Designing a nanobody against TypA/BipA

The target is the bacterial GTP-binding protein TypA/BipA, and the sequence used here may cover just one domain. Its site combines a helical stretch bearing aromatic and charged side chains with a short strand, nearby loops and a second helix.

Target sequence: MVRRFDSFDEYKGEIPQRANGVAIAQEEGVSTGYALFSIQERVQMFIEPGIKVYEGMIIGMNSRSDDMIVNPCKAKKATNMRASGNDDAIKLSPPRTFTLEEALEFINNDELVEVVPDDIRIRKKILNELERRRSGR

Starting nanobody (VHH) sequence: QVQLQESGGGLVQAGGSLRLSCKASGIISDIDSMTWYRQAPGKERELVALILRSGRTFTVDSVKGRFTISRDNVQNTVYLEMNNLKPEDTAVYYCNANRLLRGLDYWGQGTQVTVSS

A model of the two together, with the target as the first chain:
């Protein structure tokens, strides 16, 4: 069962908006250590290798203020280290995890929180990039 | 637009050494990583070594201790120092530049390395 939430409770009042943009997954796939090794240079990650992602899923917080479309599944067939599990030998920063309250405090108005049995995920409200740009009114 | 030019390939005897160069030009300010790949005849392209914008590197186990990736920021050139070369290192070596934004890749045309026994 998936439950989606798009705002914080009125008891807290208005939530300050974050200054940072987010890293948004470009397409459906499974995250790789190869891709995350590069991504972690600019992004505080919310996921580790081997996590299923989808277009529009927020996989981390950008160090800059702009949102950034990234491919966390990149190099799936390009390296020995993926085939042998060498991704685990790459030094990755531990991902940030969220409680529901922390996630609701984190999101902007065009984002929402998904609650699933084993995880809390953050995503854009409109998943498709082109539709999202066209609807930015 | 990024252009990559590899050089330094050639024919060398087993146990020998080569240094590959990859010069980057064009709009290079946003390149997040540079990677050497190789492809032997009839095989899939495989990663050899990479260097991040920060200077952090990764080298695959099969060439660790023999190959070293490095970068010259003044010349905008990435090097692959290859020592103690073996016949199984024979391949076309490709330079790749990657921007995290949209996962964009730029590829050179490759340089042939041939290691004779």
């Amino acid at each position: 069962m998936v439950r989606r939430f798009d705002s914080f409770d009125e008891y807290k009042g208005e939530i300050p908006q974050r200054a940072n943009g987010v890293a948004i997954a470009q397409e459906e796939g499974v995250s790789t250590g190869y891709a995350l090794f590069s991504i972690q240079e600019r992004v505080q990650m919310f996921i580790e290798p081997g996590i299923k992602v989808y277009e529009g899923m927020i996989i981390g917080m950008n160090s800059r203020s702009d949102d950034m479309i990234v491919n966390p599944c990149k190099a799936k067939k390009a390296t020995n280290m993926r085939a042998s599990g060498n991704d685990d030998a790459i030094k990755l920063s531990p991902p940030r995890t969220f409680t529901l309250e922390e996630a609701l405090e984190f999101i902007n108005n065009d984002e929402l929180v998904e609650v699933v049995p084993d995880d809390i995920r953050i995503r854009k409200k409109i998943l498709n990039e082109l539709e999202r740009r066209r609807s930015g009114r | 637009q990024v252009q990559l030019q590899e050089s330094g390939g050639g024919l060398v005897q087993a146990g020998g050494s080569l240094r590959l160069s990859c010069k980057a030009s064009g709009i290079i300010s946003d390149i997040d990583s540079m990677t050497w790949y190789r492809q032997a005849p009839g095989k899939e392209r495989e990663l050899v070594a990479l260097i991040l914008r920060s200077g952090r590197t990764f080298t695959v186990d099969s060439v660790k201790g023999r190959f070293t990736i490095s970068r010259d920021n003044v010349q905008n050139t990435v090097y692959l120092e290859m020592n103690n070369l073996k016949p199984e290192d024979t391949a076309v070596y490709y330079c790749n530049a990657n921007r995290l934004l949209r996962g964009l890749d730029y590829w050179g045309q490759g340089t042939q390395v041939t290691v004779s026994s």

Nothing here comes from an experiment: structures and effects on binding are all computed. Residues are numbered sequentially along each chain, not by an antibody scheme.

At the start, the binder's L47, L50, L52 and F58 cover the patch around target Y34 and F37, while its S54 and R56 engage target E41. Binder D32, R102 and D105 form salt bridges with target R42, E129 and K74, respectively. Each candidate is made from, and compared with, the working design, meaning the best so far.

1. Does N98L+R102Y+D105E make the binder stick better to the target? No, predicted binding is worse. In the starting CDR3, N98 grazes target K74 and D105 pairs with its charge. Binder R102 bridges to target E129 and shares a backbone hydrogen bond with target I69. The candidate cannot be placed reliably, so its contacts are unknown and no single replacement can be blamed. The starting design stays.

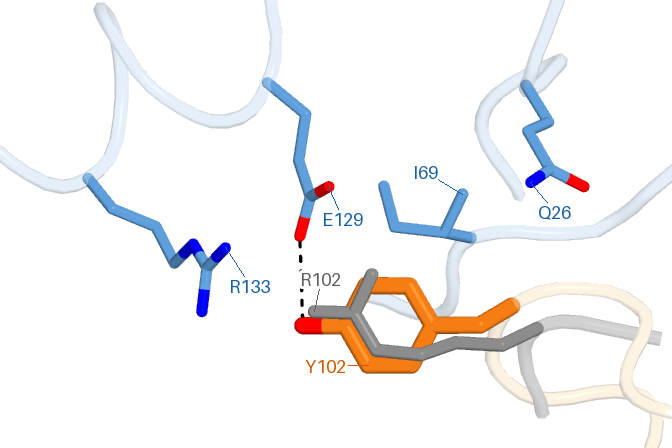
R102Y is shown near target Q26, I69, E129 and R133, with the old side chain gray, the new one orange and target residues blue. Throughout, dashed lines are the polar contacts of just the one model drawn; the text goes by what most predictions agree on, which may be fewer bonds.

2. What would you predict for target engagement with L52T+R99I+R102Y? Probably far stronger engagement, and this becomes the working design. In CDR2, T52 gives up packing against target S38 but hydrogen-bonds to target E41. In CDR3, neither R99 nor I99 makes a lasting contact. Y102 keeps the backbone bond to target I69, packs against target I69 and E129, and hydrogen-bonds to E129 and, through backbone, to target Q26. It also removes a positive charge beside target R133. Elsewhere, binder L47 gains a backbone bond to target K76, and binder D61 nears the like-charged target D88. This candidate alone cannot divide the credit.

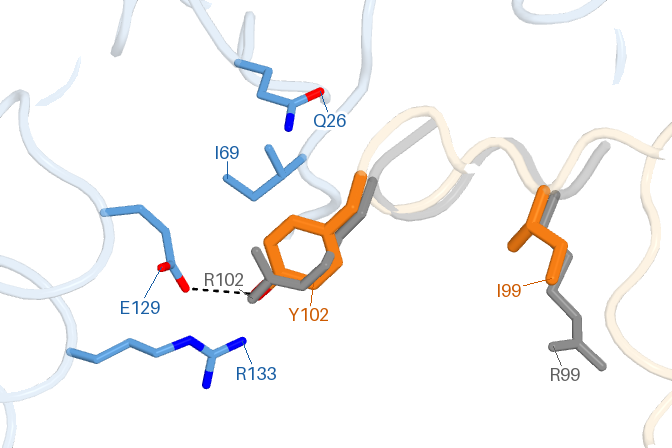
R102Y and R99I are shown with target Q26, I69, E129 and R133.

3. Does the I28V candidate hold onto the target as well as before? Yes, about as well in the prediction. Neither side chain at this CDR1 position contacts the target steadily. The contacts just gained by binder L47 and D61 disappear, suggesting that they matter little on balance. The replacement is not kept.

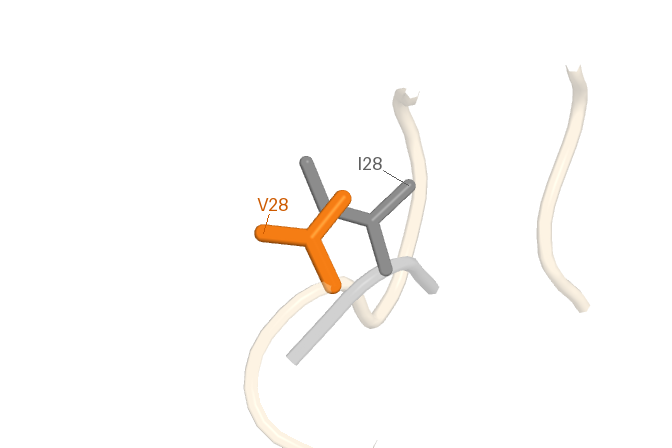
I28V is shown with no target residue near enough to draw.

4. With D105W, does the binder become less sticky? Yes, it is predicted to be far less sticky, and D105 stays. Tryptophan puts a bulky neutral ring where a CDR3 carboxylate meets target K74. Losing that salt bridge is a plausible cause, though there is no dependable structure to confirm it.

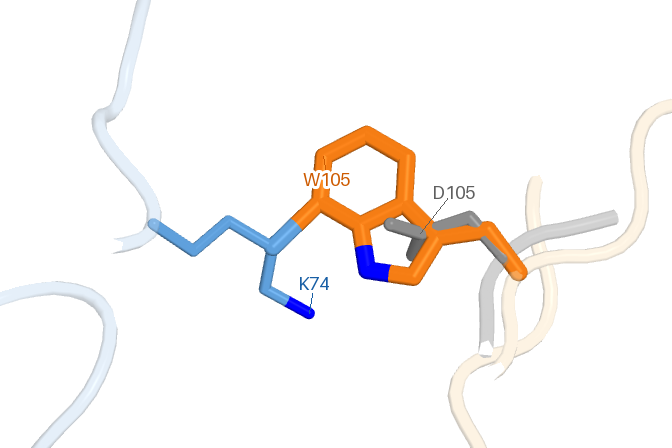
D105W is shown beside target K74.

5. What consequence does D32G+T35G+R56K have for binding? Computed binding becomes far weaker, and the candidate is dropped. In CDR1, the glycines remove D32's salt bridge to target R42 and T35's light touch on target Y34, and may loosen the backbone. In CDR2, lysine keeps the charge of R56 but lacks its flat guanidinium group, which may suit lying against target F37 while pairing with target E41. The binding mode is uncertain, and these effects cannot be separated.

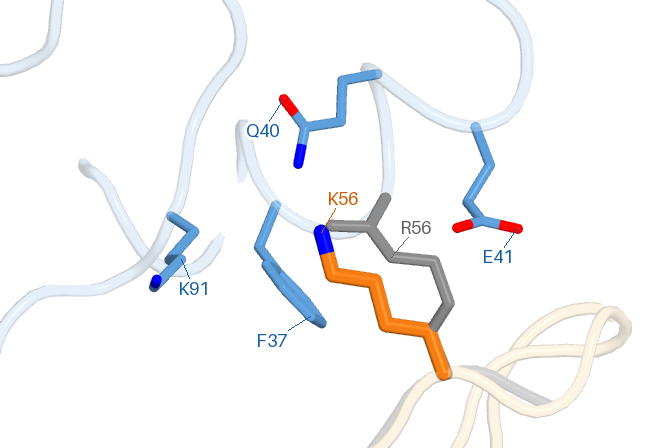
R56K is overlaid on the earlier design's pose, with target F37, Q40, E41 and K91.

6. Does Y102L make the binder stick better? No, predicted binding is far worse, so Y102 stays. Leucine is hydrophobic but has neither tyrosine's flat ring to lay against target I69 and E129 nor its hydroxyl for hydrogen bonding. No trustworthy placement emerges, but the result suggests that hydrophobicity is not enough here.

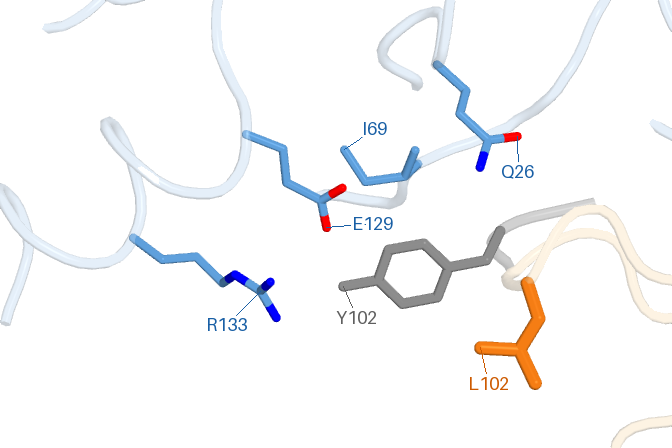
Y102L is shown among target Q26, I69, E129 and R133.

7. What should N98L+Y102G+L104R do to target engagement? It probably weakens it greatly, and none of these CDR3 replacements is kept. Binder N98 only brushes target K74 and binder L104 has no stable contact, whereas Y102 rests against target I69 and E129. Removing the tyrosine is thus the likeliest cause, although the other replacements may contribute and the new contacts are unresolved.

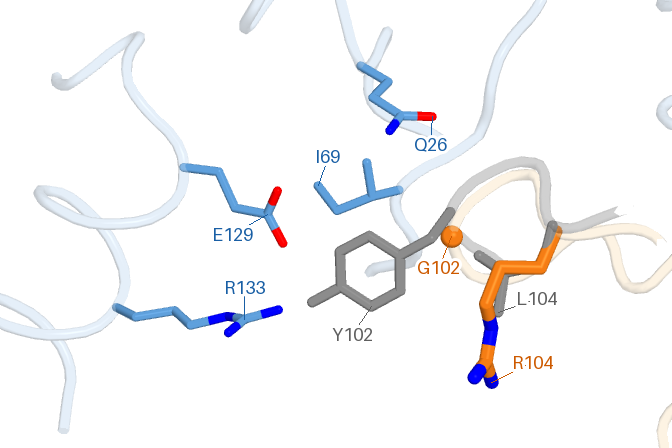
Y102G and L104R are shown with target Q26, I69, E129 and R133.

8. Does the Y102R candidate hold on as well as the working design? No, it is predicted to hold less well, and tyrosine stays. Arginine keeps the backbone bond to target I69 and restores the salt bridge to target E129, but again sits near positive target R133. The tyrosine's packing and bond to target Q26 go, as does binder L101's packing against target I69. This reversal isolates position 102 and suggests that a neutral, hydrogen-bonding ring suits this patch of mixed charge better than a cation.

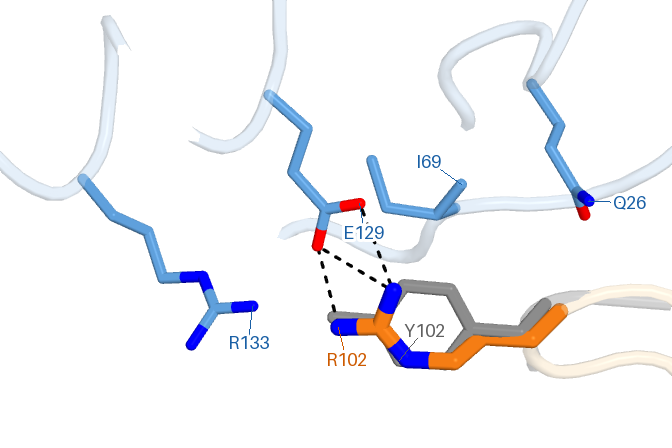
Y102R is shown near target Q26, I69, E129 and R133.

9. Does T52D leave the binder less sticky? Yes, far less sticky by prediction, and it is set aside. Binder T52 packs against target F37 and E41 and hydrogen-bonds to the latter. Aspartate would bring a negative charge next to that glutamate and an aromatic ring. Repulsion and the cost of burying a charge are likely reasons, though the complex cannot be modelled with confidence.

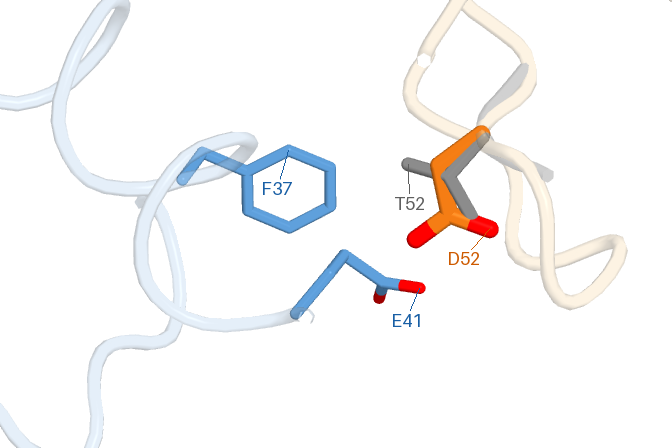
T52D is overlaid on the earlier design's pose, with target F37 and E41.

10. What consequence does T52L have for binding? Predicted binding becomes stronger. Restoring leucine sacrifices the hydrogen bond to target E41 but packs against target S38 as well as F37 and E41. Fuller nonpolar coverage of the helix seems worth more than that bond, so candidate 2 probably succeeds despite L52T. The working design is now the start plus R99I+R102Y.

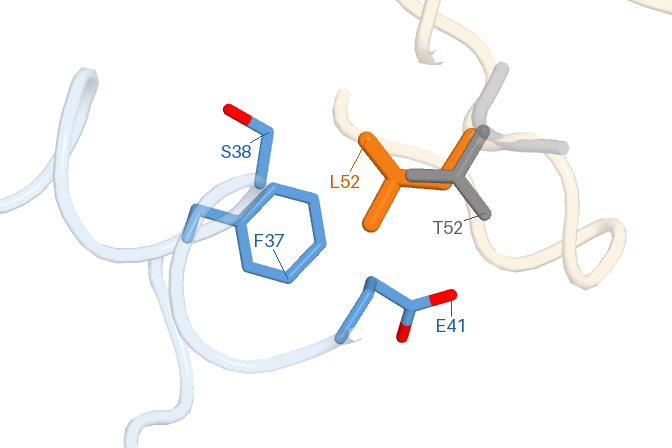
T52L is shown against target F37, S38 and E41.

11. Does R56N+L100I+D105E improve the binder's grip? No, modelled binding is far worse, and the working design stands. N56 hardly reaches target E41, losing arginine's salt bridge there and its packing against target F37. CDR3 meanwhile gains contacts: I100 adds target M68 and V70 to S38, I39 and R42, while E105 keeps the bridge to target K74 and packs against it. Binder N98 and G103 also hydrogen-bond to that lysine. Losing R56 may outweigh all this, but that replacement is not tested alone.

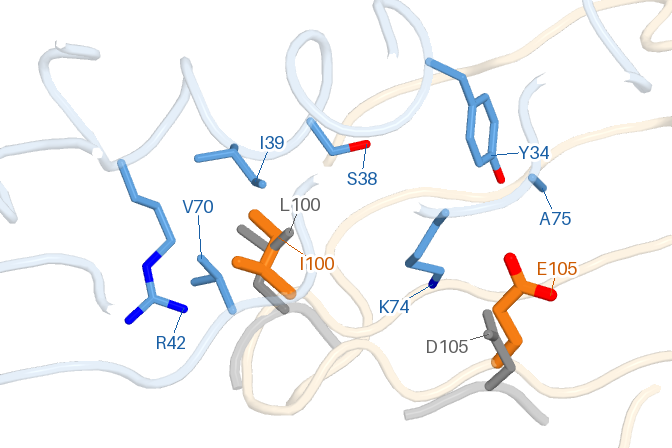
L100I and D105E are shown with target residues including S38, I39, R42, V70 and K74.

12. What would you expect of target engagement with G103V? Probably much weaker engagement, so glycine stays. This CDR3 residue skims target Q26, I69 and N71, right beside binder Y102. A branched valine may crowd the target or prevent a backbone shape that glycine allows, but without a reliable structure both remain inferences.

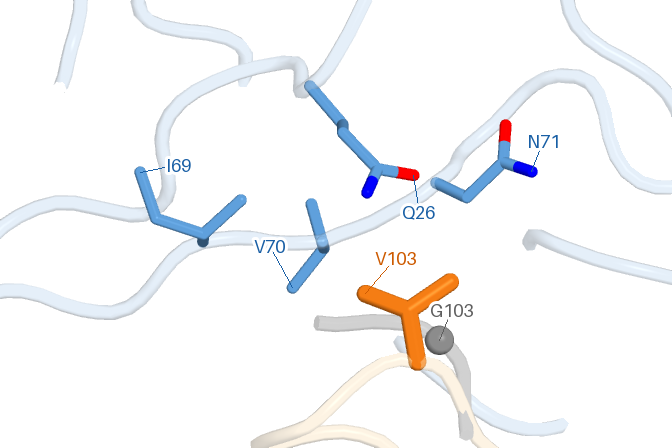
G103V is shown near target Q26, I69, V70 and N71.

13. Does the L52V+N98Y+L101E candidate hold on as well as before? Yes, its predicted hold is about equal, and it is not carried forward. V52 keeps target F37 and E41 but loses S38, Y98 packs against target K74, and E101 rests on target M68 as leucine does. Binder E44 gains a salt bridge to target K77 and binder S54 a backbone bond to target E41, while Y102 loses its bond to target Q26. The gains and losses may cancel.

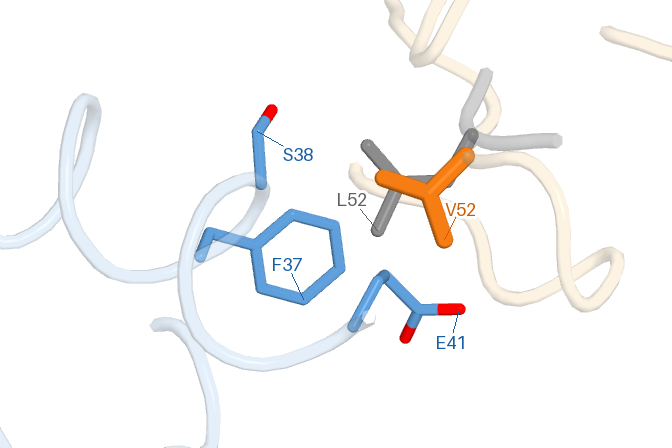
L52V is shown against target F37, S38 and E41.

14. With D30G+F58Y+L101F, does the binder become less sticky? Yes, it is computed to be far less sticky and is discarded. Position 30 in CDR1 has no steady contact either way. Y58 in CDR2 adds target M81 to F37 and I90, and F101 adds target I69 to M68. Binder Y102 loses its bond to target Q26, but candidate 13 tolerates that loss, so the contacts do not explain this result.

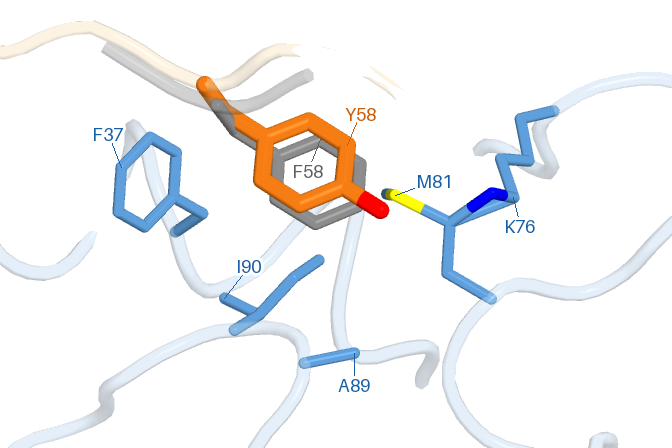
F58Y is shown with target F37, K76, M81, A89 and I90.

15. What does D105F do to binding? Predicted binding becomes far weaker, and D105 stays. Phenylalanine packs against target Y34 and K74, and binder F58 gains target M81, but the salt bridge to K74 is gone. Together with D105W, this suggests that an aromatic ring cannot substitute for the charge pair.

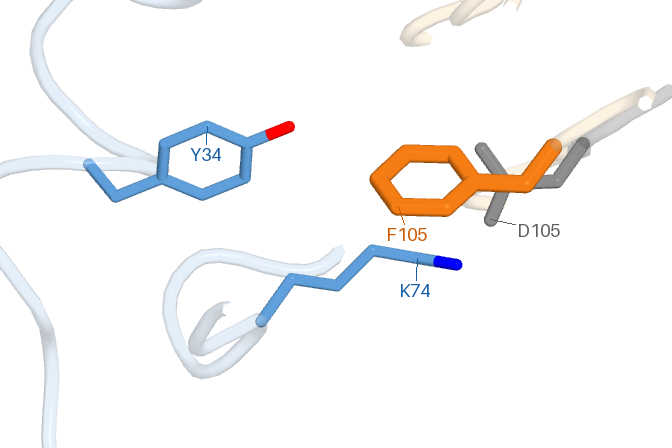
D105F is shown beside target Y34 and K74.

The best design overall is candidate 10, which differs from the start by R99I+R102Y. It is predicted to bind far better than the start, with moderate confidence in the modelled interface.

Final sequence: QVQLQESGGGLVQAGGSLRLSCKASGIISDIDSMTWYRQAPGKERELVALILRSGRTFTVDSVKGRFTISRDNVQNTVYLEMNNLKPEDTAVYYCNANILLYGLDYWGQGTQVTVSS

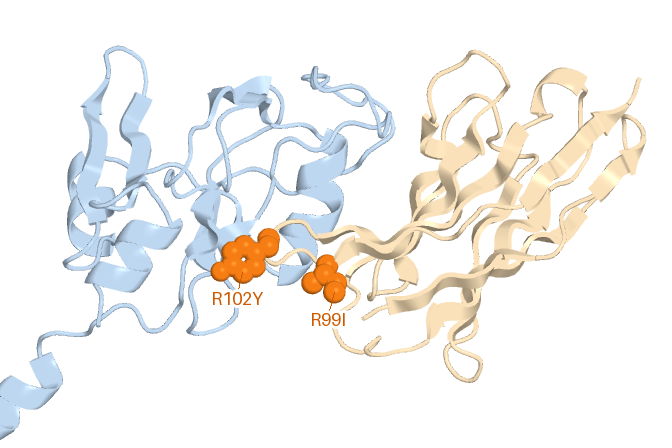
The whole final complex is shown with the target pale blue, the binder pale orange and the side chains from R99I+R102Y as orange spheres.

Along the target's aromatic helix, the predictions favor a largely nonpolar cover with polar edges. Binder L47, L50, L52 and F58 cover target Y34 and F37, binder Y37 hydrogen-bonds to target Y34, and binder L100 lies against target S38, I39 and R42. Binder S54 and R56 hold target E41, and binder D32 pairs with target R42. At binder position 52, leucine is preferred to threonine, valine is tolerated in one combination, and aspartate is best avoided.

In CDR3, the predictions favor tyrosine at 102 against target I69 and E129, glycine at 103, and aspartate at 105 opposite target K74. I99 is carried along without a steady contact or a separate test. The predictions disfavor leucine or arginine at 102, valine at 103 and aromatic rings at 105. Less certainly, since the evidence comes from combinations, they also favor leaving binder D32 and R56 in place.